Editing a minibinder against a Teredinibacter turnerae histidine kinase

The target is a histidine kinase from Teredinibacter turnerae, possibly a single domain of it: MNDELCPPSLFKEAQHLLTDAGFDVGAGVDRLRGNESKLLRLVKMFCESYMQAGEEIERLYKQGDLTNLQRLTHQIKGTAANVGAMAISRLAASIETPIKLGGTEVDEEALAALLDKLTDLQALHTALSDLECQLTGVCENGTLTKDDFLRELSVIKIELEADVASAMDMVERLKVSAKGTEYETESAKVDTMLMSFQLDELNEYIDNLLEAK

The starting binder is a 67-residue minibinder: DFFFFDEPIDFDEYGGNFMILVYIFFNLQEDIKKYKKYGLDPKALKQLEKNYKDLQKYIKKIKKKNQ

Here is the predicted structure of the unmutated complex.
Amino acid sequence: MNDELCPPSLFKEAQHLLTDAGFDVGAGVDRLRGNESKLLRLVKMFCESYMQAGEEIERLYKQGDLTNLQRLTHQIKGTAANVGAMAISRLAASIETPIKLGGTEVDEEALAALLDKLTDLQALHTALSDLECQLTGVCENGTLTKDDFLRELSVIKIELEADVASAMDMVERLKVSAKGTEYETESAKVDTMLMSFQLDELNEYIDNLLEAK
Amino acid sequence: DFFFFDEPIDFDEYGGNFMILVYIFFNLQEDIKKYKKYGLDPKALKQLEKNYKDLQKYIKKIKKKNQ
């Protein structure tokens, strides 16, 4: 059997979903120096961060809270551009810029369009997650053993002191490996603490896990 | 302030993990604002503020390192 005729890669298939959702995939990949896998992770995080932000944006607009409206649209403008969500970035900019310059009027058509595109992020997130599951099996149970779990925790603890960003990659791999094992809950808690930058609590939690062996 | 970039970022050491830190930064910022606005658990708010300050220091450190 000729393996050169394998199914398209995860990124190739995900590229269609992103393009249909209005992303400039080339720009997103270029910002990450070709790291396609990292782009997909960042797009999923972008969706998680902002797919429900429309409710808060609408609330801020109705309250006339222009300071917080400017702040939130500024965040969306920048983070969207970084992952290639250029339509969202431009809509956020069209709201943010007039307020930044001292204006008090909000383009209601741009606001409504932004809210619609942010809501659409939920469907994109689901479609990307389903595709990843189908093509890579990442949703399938892992095979993490007790010895591997404790070893990975020990390395993560050391890396948290040296390089928190590198520890994030280690925790992501741990979470994937622990899926469906008896270590899934503990590994997810480690990830939650790290993604909330609860470093003191995380170090203590890891120490407790290592001591309880 | 320091969390947006209009220009390409060098991810050689972190491969986009810097952008993950930016997302954590925004999530902490929004949580702190929510806790202050609604008068939620003061002990939890104090912890959130500490985590946010620690993250700010770390982000400044790695941005300086990459310049």

Every structure and outcome here comes from a model's prediction, and none from an experiment.

Would I24V strengthen the binder's grip on the target? No, the predicted grip is far weaker than that of the starting design, which serves as the reference until an edit improves on it. I24, in the binder's first helix, rests against the target's M168, M195 and S196. With valine there, the model cannot place the binder reliably. Valine is just one carbon smaller, which suggests that this methionine-rich patch needs the full reach of isoleucine.

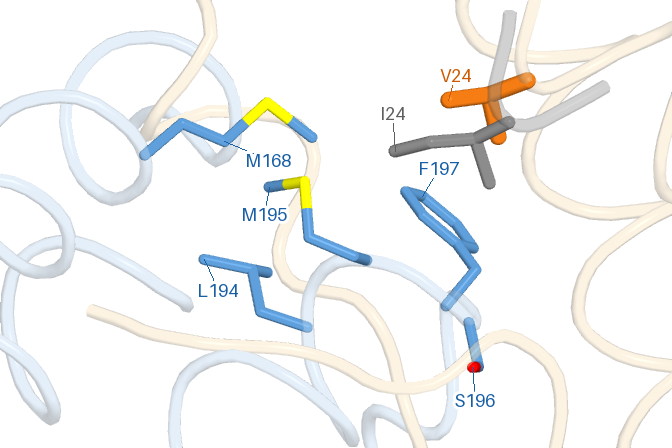
I24V overlaid on the reference pose near target M168, M195 and S196, with the old side chain gray, the new one orange and target residues blue. Dashes in these pictures mark polar contacts in a single prediction; the text follows the consensus of the predictions, so the two can differ.

What does F5Q do to binding? It impairs predicted binding, so the reference stands. F5, in the binder's opening loop, only grazes target N82, and glutamine makes no lasting contact. The pose shifts, however, and the binder loses its salt bridge from D12 to target R33, the packing of F26 on target T79 and the hydrogen bond from Q29 to target Q75. The aromatic ring may help position the loop, with effects well beyond its own contacts.

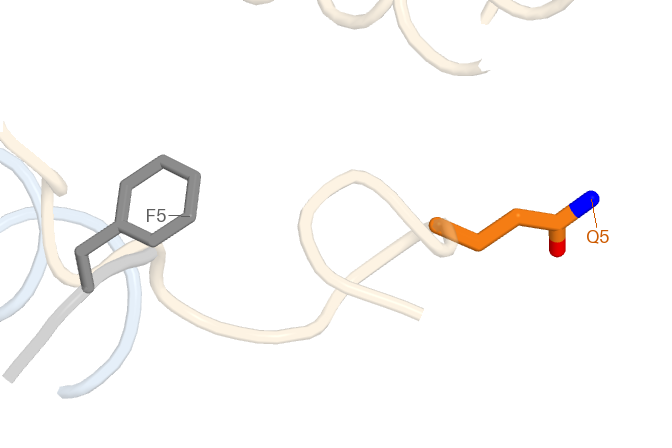
F5Q with the old binder overlaid on the new pose and no target residue close enough to draw.

Does G15E hurt binding? Yes, predicted binding suffers badly. Binder G15 lies in the loop just before the first helix and has no stable contact with the target, yet the glutamate variant has no dependable pose. Contacts do not explain this. Glycine may allow a turn that other residues make poorly, or the added charge may be unwelcome.

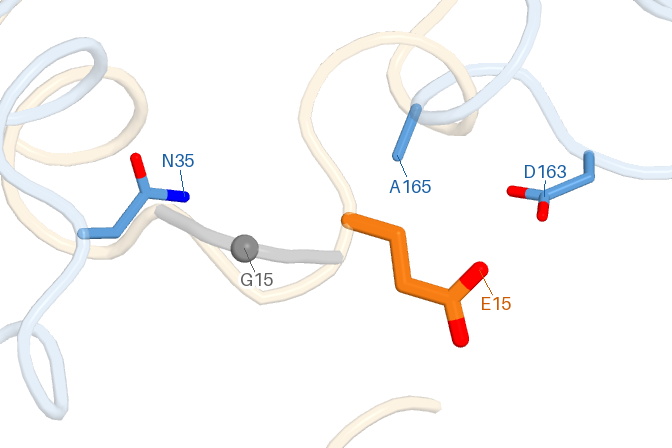
G15E overlaid on the reference pose near target N35, D163 and A165.

Would D54E tighten the grip? No, the computed grip is much weaker. D54, in the binder's second helix, lies against the ring of target F197. Glutamate keeps the charge and adds one carbon, but the model no longer settles on a binding arrangement. Charge alone is apparently not enough here.

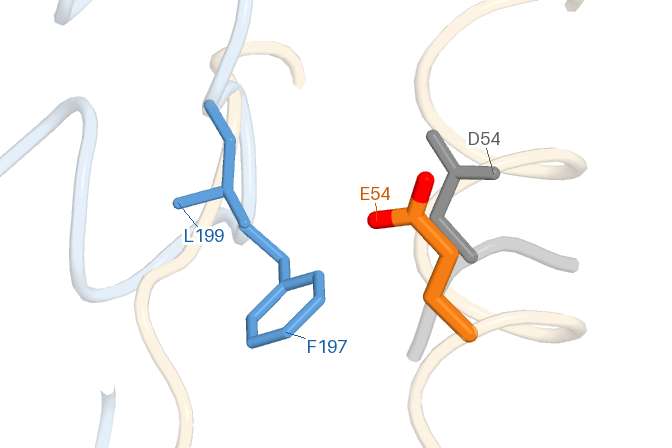
D54E overlaid on the reference pose near target F197 and L199.

How does I20R affect binding? It severely impairs predicted binding. I20, in the binder's first helix, nestles among the target's R41, M45, M168 and M195, and with arginine the pose becomes uncertain. A long, positive side chain probably suits neither the oily methionines nor the like charge of R41.

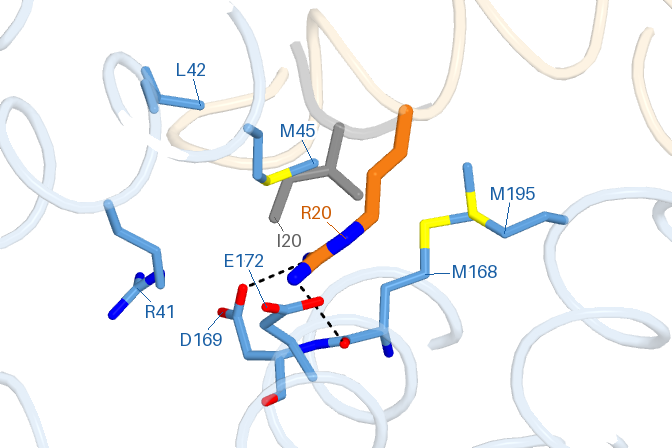
I20R with target R41, M45, M168 and M195.

Is D54L harmful to binding? Yes, it is predicted to do great harm. Leucine might seem a natural partner for target F197, which binder D54 touches, but the variant cannot be placed with confidence. Since glutamate also fares badly, the position may depend on aspartate's particular combination of short length and polarity.

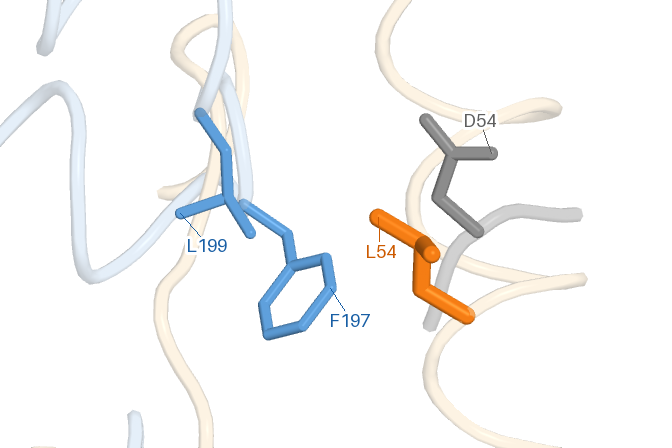
D54L overlaid on the reference pose near target F197 and L199.

Would F26I/K50A strengthen the grip? No, the modelled grip weakens sharply. In the reference, F26 of the binder's first helix covers target Q75 and T79, while K50 of the second helix forms a salt bridge with target D200. The pair of edits removes both a flat ring and a positive charge, and no reliable pose emerges. Either loss, or both, could be responsible.

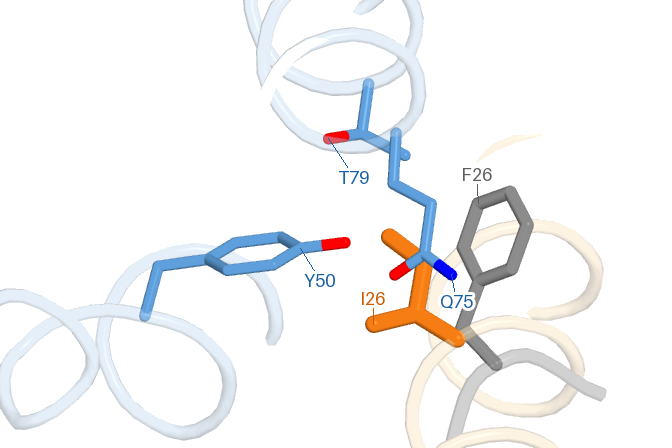
F26I overlaid on the reference pose near target Y50, Q75 and T79.

What effect does F3W/L55I have on binding? It greatly impairs predicted binding. Binder F3, in the opening loop, just brushes target H74, and L55, in the second helix, leans on target F197. The variant's placement is uncertain. Tryptophan adds bulk and isoleucine branches closer to the backbone than leucine, but their effects cannot be separated here.

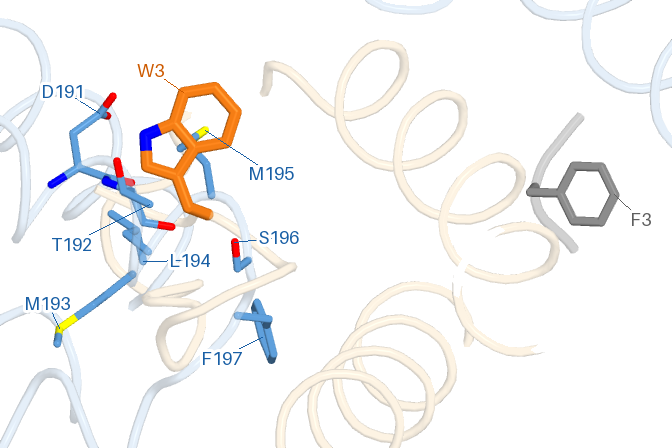
F3W overlaid on the reference pose, with target residues D191 through F197.

Does N51Y hurt binding? Yes, the model predicts a heavy loss. N51, in the binder's second helix, fits against target F197 and Q198, and the tyrosine variant finds no convincing pose. A large ring may simply lack room against this target loop.

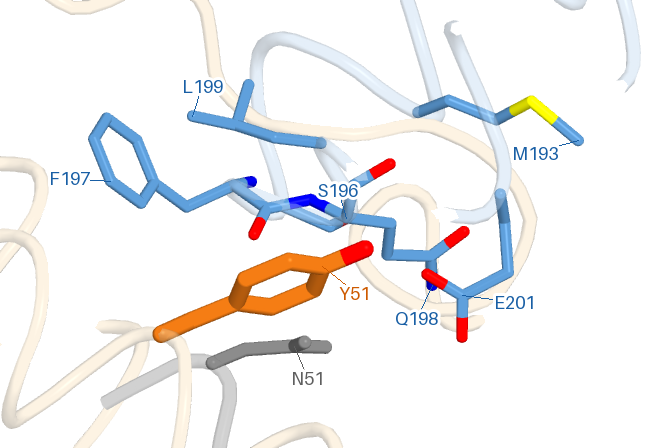
N51Y overlaid on the reference pose near target S196, F197 and Q198.

Would N51D improve the grip? No, the expected grip is far weaker. Aspartate is about the size of the binder asparagine that meets target F197 and Q198, yet the pose is again unreliable, so bulk cannot be the whole story. Aspartate gives up a hydrogen bond donor and brings negative charge toward the target's acidic D200 and E201. Together, the two variants suggest a need for a small, neutral amide.

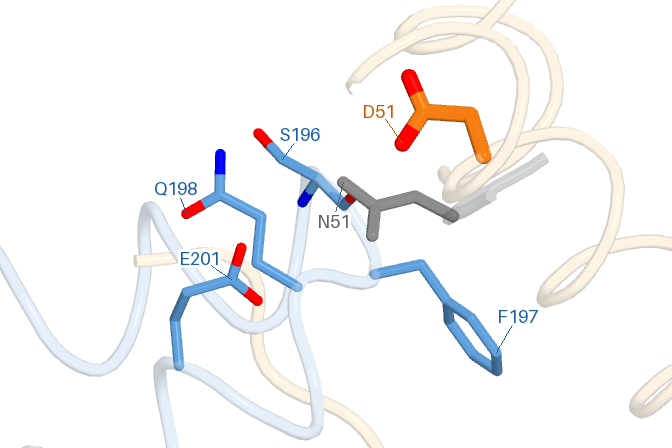
N51D overlaid on the reference pose near target F197, Q198 and E201.

What does F26K/Q47N do to binding? It strongly impairs predicted binding, and the starting design remains the reference. Binder F26 loses the ring that lies over target Q75 and T79, while Q47, in the second helix, is shortened where it hydrogen bonds to target E201. The model cannot dock the result with confidence. This is another poor outcome without a ring at position 26, though the accompanying edit again prevents a firm assignment.

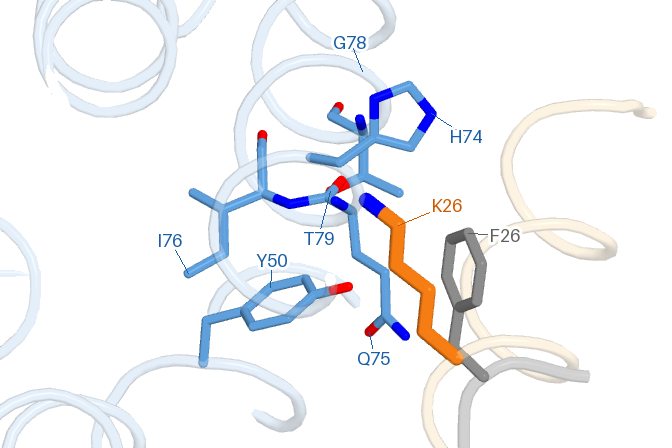
F26K overlaid on the reference pose near target H74, Q75 and T79.

Does Y23V damage binding? Yes, predicted binding is far worse. Y23, in the binder's first helix, reaches into a largely hydrophobic patch formed by target L42, M45, F46 and T79. With valine, no trustworthy pose is found. It is probably too short to fill this space, and its branching is also less favorable in a helix.

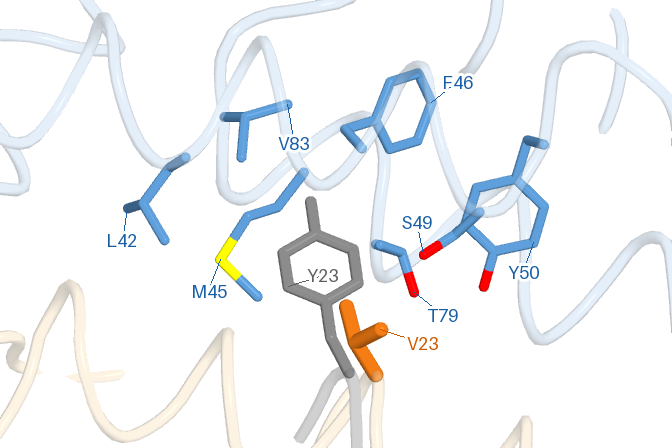
Y23V with target L42, M45, F46 and T79.

Would M19I/F26Y strengthen the grip? Yes, it strengthens predicted binding, and this variant becomes the reference. Both positions, in the binder's first helix, keep their partners: I19 meets target L42 and N82, and Y26 covers target Q75 and T79. Nearby, binder I20 trades its contact with target R41 for one with L42. That more hydrophobic pairing may help, and tyrosine retains a ring while adding a hydroxyl suited to polar surroundings. Neither edit can be credited alone.

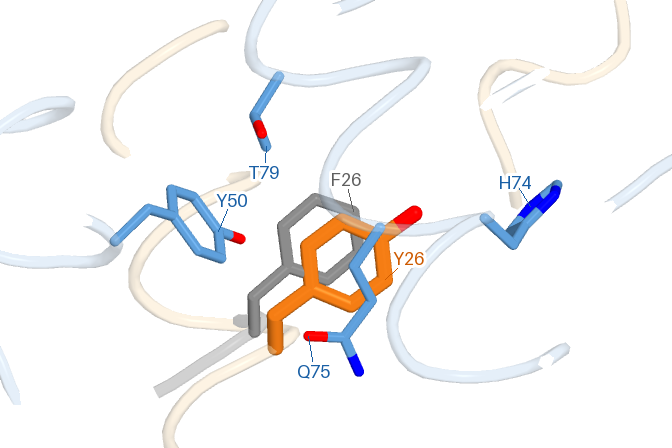
F26Y with target Y50, H74, Q75 and T79.

How does D54V change binding? It impairs predicted binding severely, so the M19I/F26Y reference stays. Here binder D54 touches target F197 and sits near the like charge of target D200. Valine would remove that repulsion, yet it leaves the pose unresolved. Glutamate, leucine and valine all fare badly, and the contacts do not reveal why aspartate is preferred.

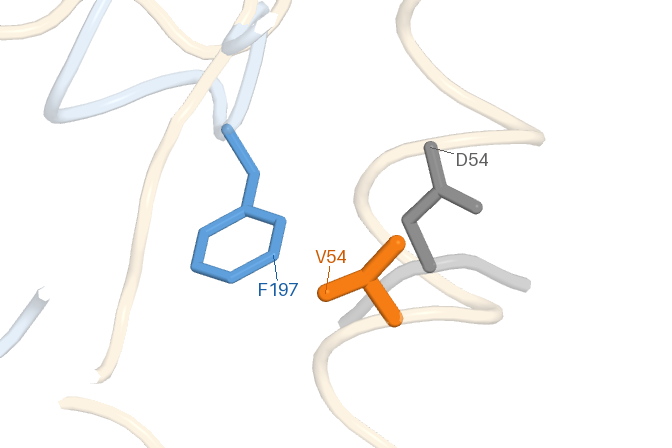
D54V overlaid on the reference pose beside target F197.

Does Y23M hurt binding? No, it is predicted to help, and it joins M19I/F26Y in the reference. Before this edit, binder Y23 touches target M45 and S49, whereas M23 reaches M45, F46 and T79. Binder N27 gains a hydrogen bond to target S49, and binder I9 now packs against target N82 and forms a backbone hydrogen bond with it. Packing is lost between binder D12 and target R33, and between binder Y26 and target T79. Long, flexible methionine seems to fit this hydrophobic patch better than a rigid ring, with a reach that valine lacks.

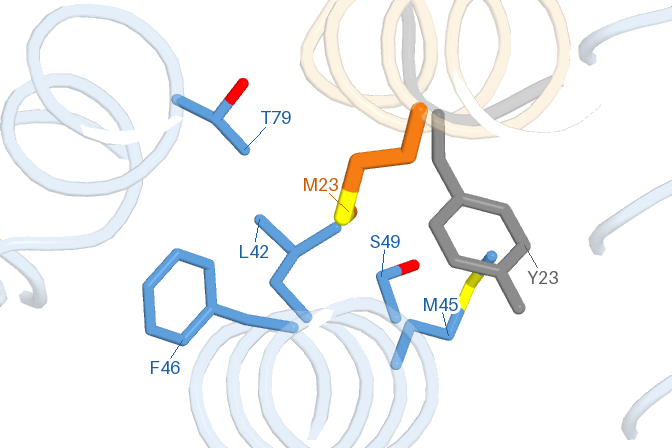
Y23M with target M45, F46, S49 and T79.

Would G16P strengthen the grip? Yes, the computed grip improves, and the edit is carried forward. G16, at the start of the binder's first helix, makes only glancing contact with target L32 and L42, while proline sits against L32 and K38. Binder F5 gains contact with target H74, and target T79 again meets binder Y26 in place of M23. Proline is well tolerated in a helix's first turn, and here it plausibly stiffens the backbone while adding nonpolar surface.

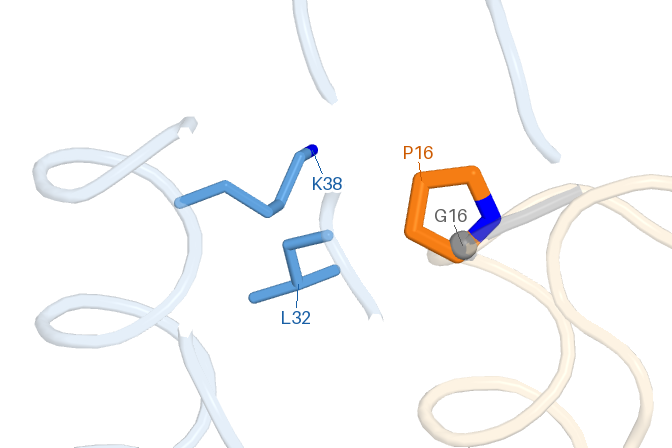
G16P with target L32 and K38.

The best design overall carries G16P/M19I/Y23M/F26Y. Its interface is modelled with confidence, and it is predicted to bind far better than the start: DFFFFDEPIDFDEYGPNFIILVMIFYNLQEDIKKYKKYGLDPKALKQLEKNYKDLQKYIKKIKKKNQ

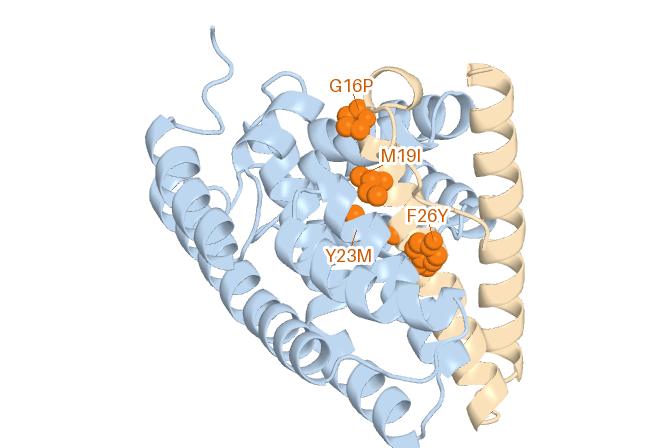
The final complex, with the target pale blue, the binder pale orange and side chains that differ from the start as orange spheres.

The predictions favor a binder whose first helix lays nonpolar side chains along the target's L42, M45, F46, M168 and M195. Isoleucine suits binder positions 20 and 24, flexible methionine suits 23, and proline at 16 meets target L32 and K38. I19 and Y26 are favored as a pair, with the ring over target Q75 and T79. The opening loop does better with F5 and G15 left in place.

The binder's second helix surrounds target F197 with N51, D54, L55 and Y58, and the model prefers asparagine at 51 and aspartate at 54 to every replacement tried. Salt bridges from binder D12, E30 and K50 to target R33, R71 and D200 complete the interface, along with hydrogen bonds from binder N17 to target K38 and D169, though none is tested in isolation. The predictions argue against shortening positions 23 or 24 to valine, putting arginine among the methionines at 20, adding bulk or negative charge at 51, and making 54 hydrophobic merely because it faces an aromatic ring.